User: A phenylalanine on a strand of the ribosome hibernation promoting factor from Mesoaciditogaceae lies against three side chains of a 74-residue minibinder. What surrounds it?

Target: MSNTKGEIKLKIQYKSRNVDISESMKEYLKKKVEKLERLIDDDSADLEMKFEKEHERTTVEATLRLRSIIVRSKETTKDFYVAIDSCVDTLEKRFKRFKDRYMTLKREKVQPVQPEIKDTEETDKVVKIKKFILSPIDVNEAILQMELLGHEFFVFRNAEDGQINVLYKREDGNYGLIIPQ

Starting binder: SEEYLRAYQEILLKFNDLVQEGAEEEEDGITLSTLIKILKKAVAKLEAEGEGEVLKEFVEEINDFIEALEKQNQ

Modelled complex:
Amino acid sequence: MSNTKGEIKLKIQYKSRNVDISESMKEYLKKKVEKLERLIDDDSADLEMKFEKEHERTTVEATLRLRSIIVRSKETTKDFYVAIDSCVDTLEKRFKRFKDRYMTLKREKVQPVQPEIKDTEETDKVVKIKKFILSPIDVNEAILQMELLGHEFFVFRNAEDGQINVLYKREDGNYGLIIPQ
Amino acid sequence: SEEYLRAYQEILLKFNDLVQEGAEEEEDGITLSTLIKILKKAVAKLEAEGEGEVLKEFVEEINDFIEALEKQNQ
């Protein structure tokens, strides 16, 4: 339970390419995001909506920025109102997953991920094994951000070493981290 | 500064979107070699769409990263 009356109004910024955003589209969007506004506990949140039209394809991209995370969705359809609906629904689903995933991750240990853990001792004379380094603070944030974006790869600057790393999701559900030498 | 950090975050987010799009286009699993190609394509698209000192610095960092990966892949 958070503090009482934690509802916020999203600051919505509009960007467009090859299309004029009508006042009715803006009003529709404002009404559509009311449910999302009720889900957000943060006292500061920005929503950027990007509208693009290319021939018959319309693309709507929503970026929700909170204090420490970004939630994104992107939908391409023939109709902007359908795209807005789908885009906001996906954003909402990802945000809800963030809350559930955060509680789950607090219970689970984060362990080093090795591509061939079973074979490491069997091949120790053959392979210079890249050790994937997981920093609970920075790597855990990268994992969460990757999931909130709906990505399977995530390029980020690792706060521990100041370098670019690539996080990826393995088929077994664990994560790998690519660190160049 | 606050402005630099915000610009960097936006560029990084855009870059990650481009990388994901490239990854989704691959039918087979992603190897290190394929990832390098995806990263290079994403850098090219990012440069075509933007300009500025923050972008230039980000691109330099990513190119250094790609170069390091290429050495490991050889």

Advisor: Binder Ala23, Ile30 and Leu35 gather around that residue, target Phe153, while the binder's first and third helices cover nearby strands. All structures and outcomes here are computed predictions, with nothing measured.

User: With this as the working design, what does L12M+Q20W+L69Y do?

Advisor: It ranks about the same and is not kept. In helix 1, Met12 rests on target Val155 and Phe156, while Trp20 trades a hydrogen bond to target Glu152's backbone for broader packing. In helix 3, Tyr69 settles against target Ile178 and Pro180. The added packing may only offset the lost bond.

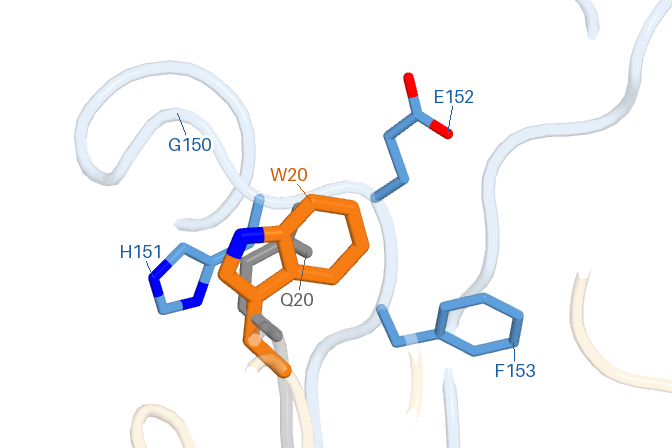
Q20W beside target His151, Glu152 and Phe153, with the old side chain gray, the new orange and target residues blue. Only one of the repeated predictions is pictured each time, with dashes for its possible hydrogen bonds; some don't hold up in repeat predictions, and the text doesn't count them.

User: And R6E+Y8F+L12M, all in helix 1?

Advisor: Predicted affinity hardly moves, so the working design stays. Phe8 gains nonpolar contact with target Phe132 and Leu134, but Arg6's salt bridge to target Asp46 disappears. This time Met12 only grazes target Val155.

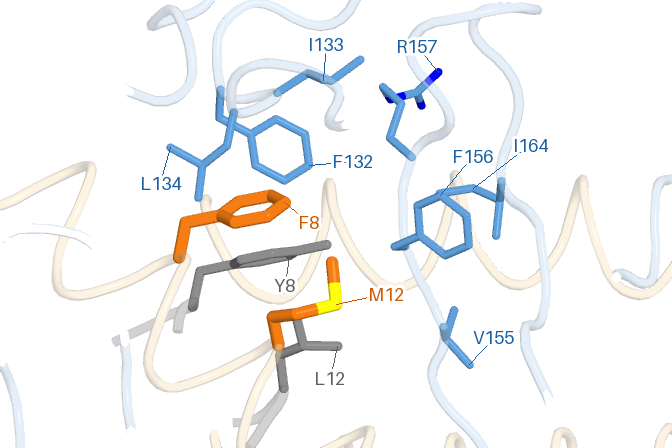
Y8F+L12M near target Phe132, Leu134 and Val155.

User: What about L39F+A48E in helix 2?

Advisor: The ranking is essentially unchanged, and neither swap is retained. The larger Phe39 reaches target Val155 and Val166 without evident benefit, while position 48 makes no lasting contact either way.

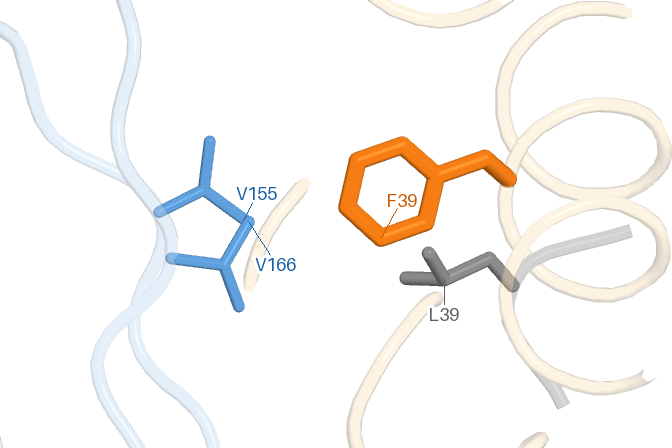
L39F beside target Val155 and Val166.

User: How does L13F+F15N fare?

Advisor: It ranks far lower and is dropped. Originally, helix 1 sets Leu13 against target Ile70, Arg72 and Leu149, and Phe15 against target Val155. The variant cannot be placed reliably, so crowding or lost hydrophobic contact is only a guess.

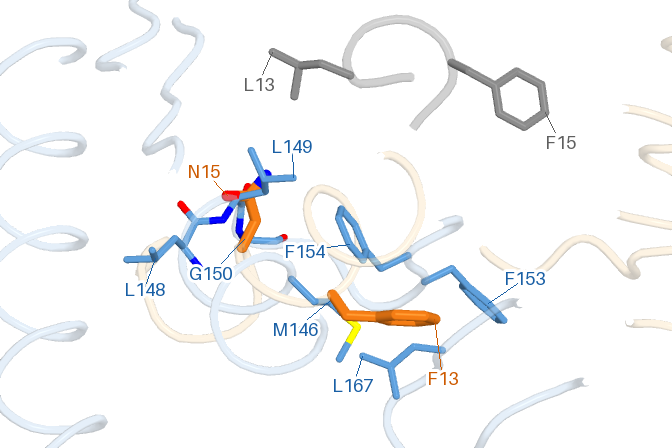
L13F+F15N laid onto the earlier pose, near target Leu149, Phe153 and Phe154.

User: What happens with D17S+Q72E?

Advisor: It is predicted to bind about equally well, leaving the working design alone. In helix 1, Ser17 replaces a salt bridge to target Arg72 with a hydrogen bond. The binder's Glu72 stays on target Pro180 and adds a hydrogen bond to target Gln181's backbone.

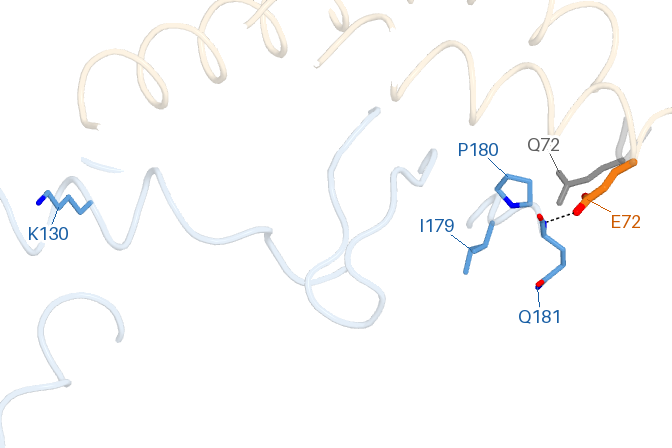
Q72E beside target Ile179, Pro180 and Gln181.

User: And Q20Y+I62W+A68S?

Advisor: Predicted affinity decreases sharply, and the swaps are discarded. Beforehand, Gln20 bonds to target Glu152's backbone, while helix 3's Ile62 sits on target Ile164 and Ala68 skims target Pro180. Tryptophan may be too bulky there, but no dependable pose emerges to show it.

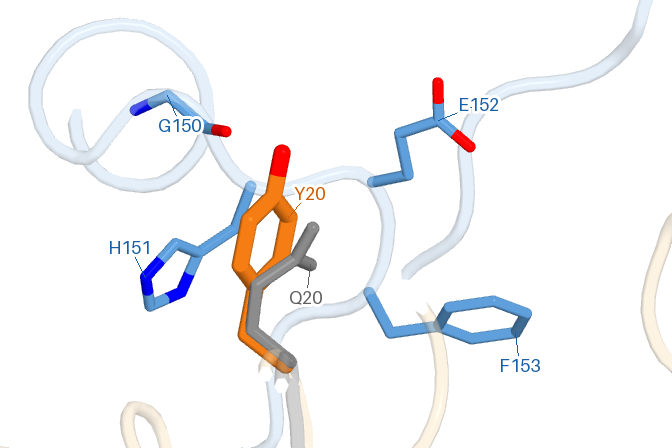
Q20Y laid onto the earlier pose, beside target His151, Glu152 and Phe153.

User: What of E61K+I62F+F65I in helix 3?

Advisor: This step ranks far lower and is set aside, its placement uncertain. Glu61 normally pairs with target Arg157, which lysine could repel. However, Ile62 and Phe65 both lie against target Ile164, so disturbed packing is also plausible.

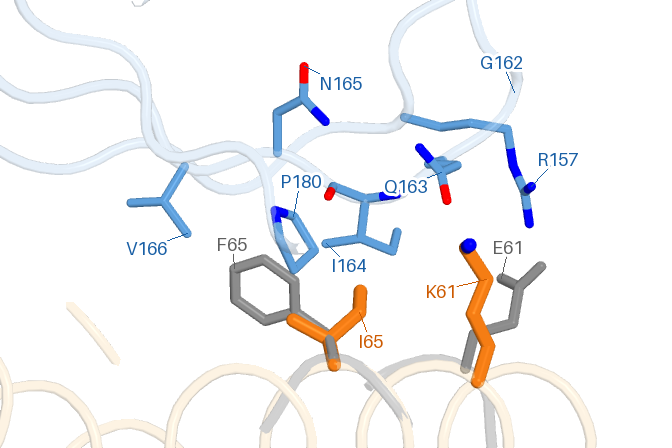
E61K+F65I laid onto the earlier pose, near target Arg157, Ile164 and Val166.

User: How about L13P+I62R?

Advisor: It is predicted to bind much worse and is not adopted. With no trustworthy pose, the reasons are inferred: proline may distort helix 1 where Leu13 meets target Leu149, and arginine puts a charge where Ile62 meets hydrophobic target Ile164.

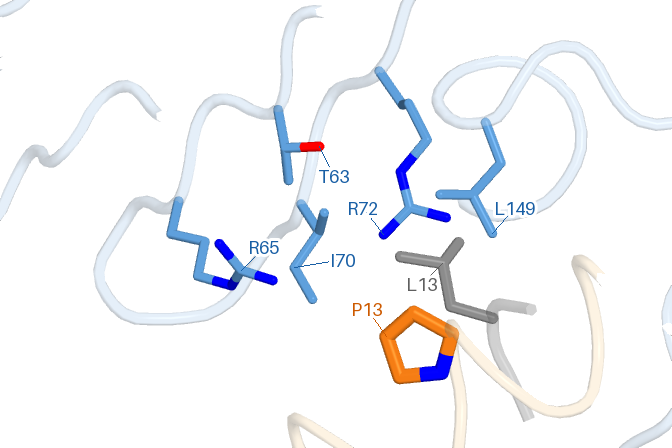
L13P near target Ile70, Arg72 and Leu149.

User: And E10Q+L13I?

Advisor: It ranks about level, so the starting sequence remains the working design. Gln10 loses helix 1's faint contact with target Arg65. Ile13 keeps target Ile70 but leaves target Arg72 and Leu149, suggesting some of leucine's packing is dispensable.

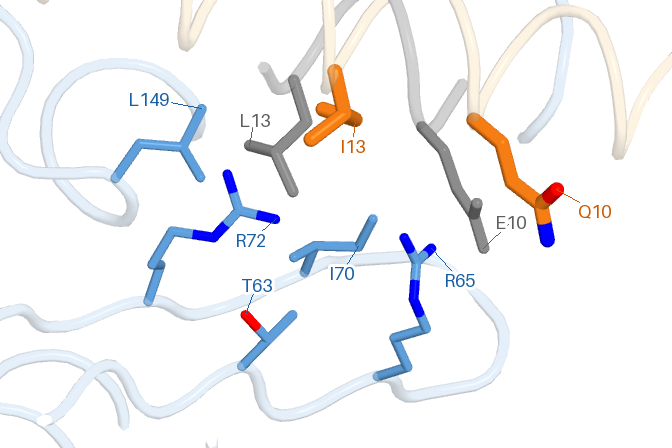
E10Q+L13I near target Arg65, Ile70 and Arg72.

User: What does L5R+Y8A+A68G do?

Advisor: Predicted affinity increases, and this becomes the working design. In helix 1, Arg5 hydrogen-bonds to target Gln114, where leucine has no steady partner. Ala8 nestles against target Ile133, whereas tyrosine only brushes target Arg157. Gly68 remains peripheral. The small alanine may let the target's Ile133 loop approach, though no swap is isolated.

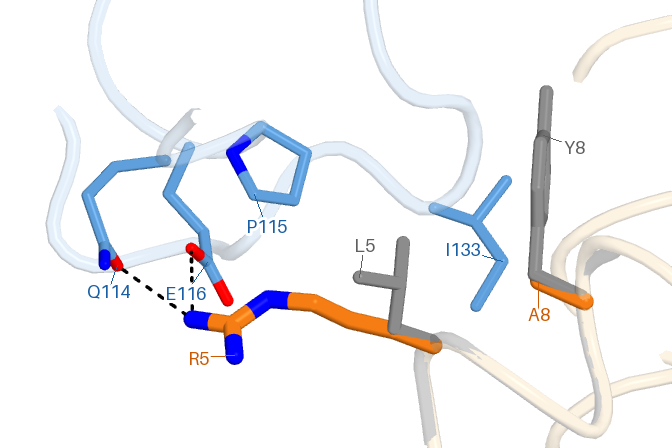
L5R+Y8A near target Gln114 and Ile133, with the old binder laid onto the new pose.

User: From there, what about R5S+L39Y?

Advisor: It is predicted to bind more weakly and is dropped. Ser5 loses the bond to target Gln114. Tyr39 reaches target Val155 and Val166, but binder Asn16 stops packing against Val155. Either swap could be responsible.

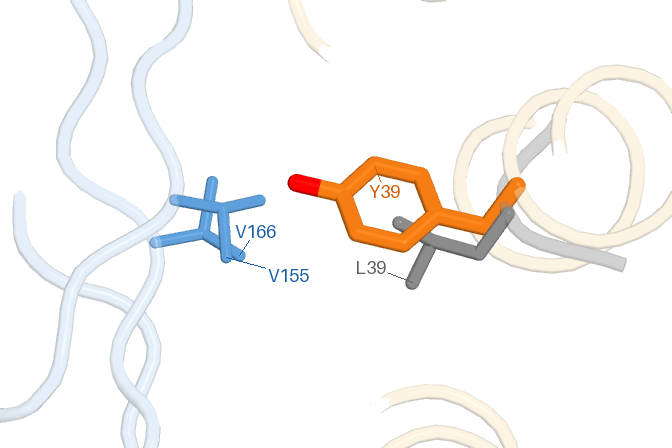
L39Y beside target Val155 and Val166.

User: And N16F+Q20E+E61D?

Advisor: That ranks far below the working design, which stays. In helix 1, Phe16 still touches target Phe154 and Val155 but lacks asparagine's hydrogen bond to the Val155 backbone. Glu20 adds a bond to target Phe153's backbone. The shorter Asp61 keeps the salt bridge to target Arg157 but loses packing and a backbone bond at target Ile133, which binder Tyr4 and Ala8 also leave. These losses probably outweigh the gain.

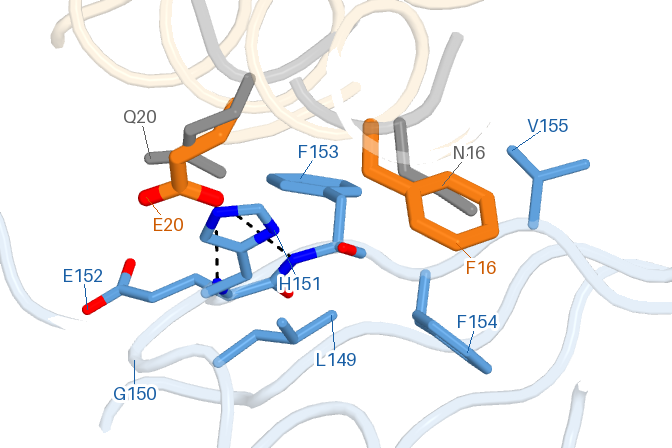
N16F+Q20E along target Glu152, Phe153, Phe154 and Val155.

User: How does F15A+L39F compare?

Advisor: Predicted affinity decreases, so neither swap is kept. Ala15 cannot reach target Val155, and binder Gln72 loses its hold on target Ile179 and Pro180. Phe39 again covers target Val155 and Val166. Since it appears harmless in the earlier step, removing Phe15's ring is the likelier cause.

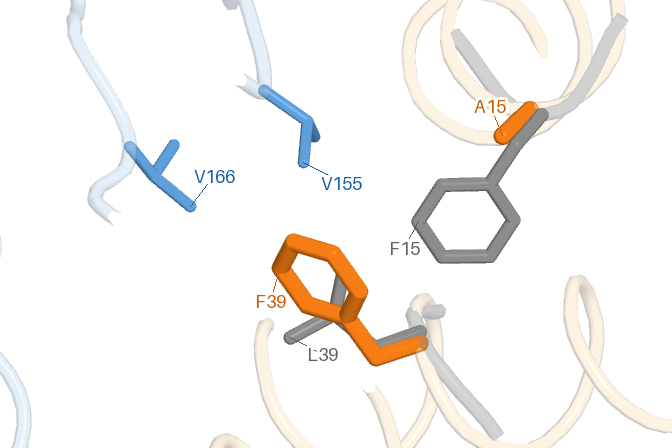
F15A+L39F beside target Val155 and Val166.

User: What about A8Y+L13F+E61D?

Advisor: It ranks lower and is not carried forward. Tyr8 meets target Leu134 instead of Ile133, Asp61 again lets go of Ile133, and binder Phe58 loses Leu134. Phe13 retains leucine's contacts with target Ile70 and Leu149, so the cost may lie at the Ile133 loop.

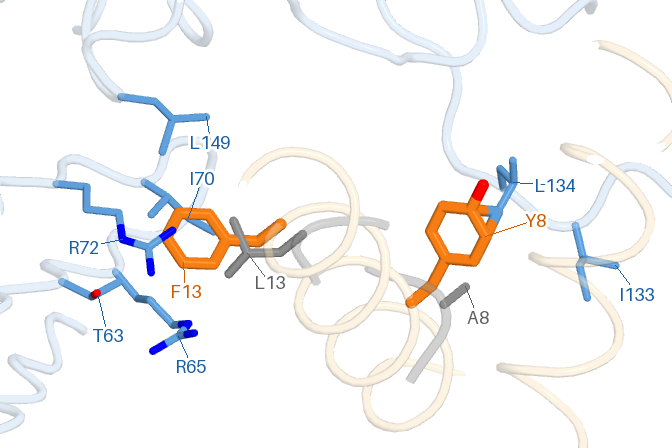
A8Y+L13F near target Ile70, Ile133, Leu134 and Leu149.

User: And E26V+F65L?

Advisor: It is predicted to bind more tightly and becomes the working design. Binder Leu65 keeps phenylalanine's contacts with target Ile164, Val166 and Pro180, giving up Asn165. Position 26, in a binder loop, has no steady target contact before or after. Leucine may fit this nonpolar patch more comfortably, but the contacts do not explain the gain.

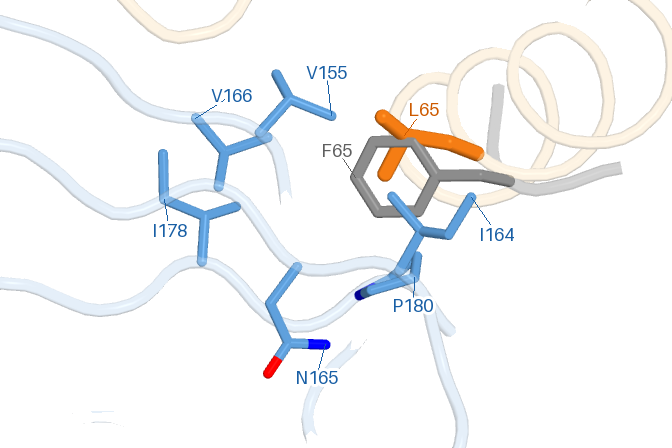
F65L among target Ile164, Asn165, Val166 and Pro180.

User: Which design is best overall?

Advisor: The one carrying L5R+Y8A+E26V+F65L+A68G, which ranks far higher than the start and has a confidently modelled interface.

Final binder: SEEYRRAAQEILLKFNDLVQEGAEEVEDGITLSTLIKILKKAVAKLEAEGEGEVLKEFVEEINDLIEGLEKQNQ

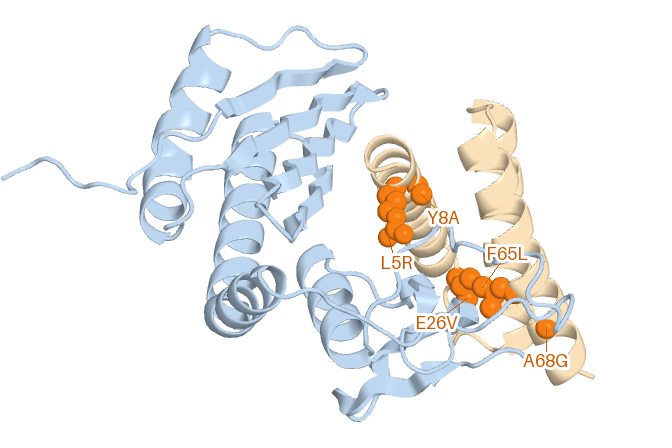
The final complex, target pale blue and binder pale orange, with side chains that differ from the start as orange spheres.

User: So what does this target want from a binder?

Advisor: The predictions favor hydrophobic cover for its strands: Ala23, Ile30 and Leu35 around target Phe153, Phe15 on target Val155, an aliphatic residue at 13, and Leu65 over target Ile164, Val166 and Pro180. They also favor polar side chains at 16 and 20 that bond to the target's backbone. A small residue at 8 appears to suit target Ile133, as does Glu61, long enough to touch it while pairing with target Arg157. Arg5 supplies a hydrogen bond, to target Ser135 in the final model.

Extra aromatic bulk brings no reliable predicted gain. The changes to avoid appear to be stripping the ring from 15, removing the hydrogen bond at 16, shortening or reversing the charge of Glu61, and placing proline at 13 or bulky or charged residues at 62. Each of these occurs only alongside other swaps, so its individual cost remains an inference.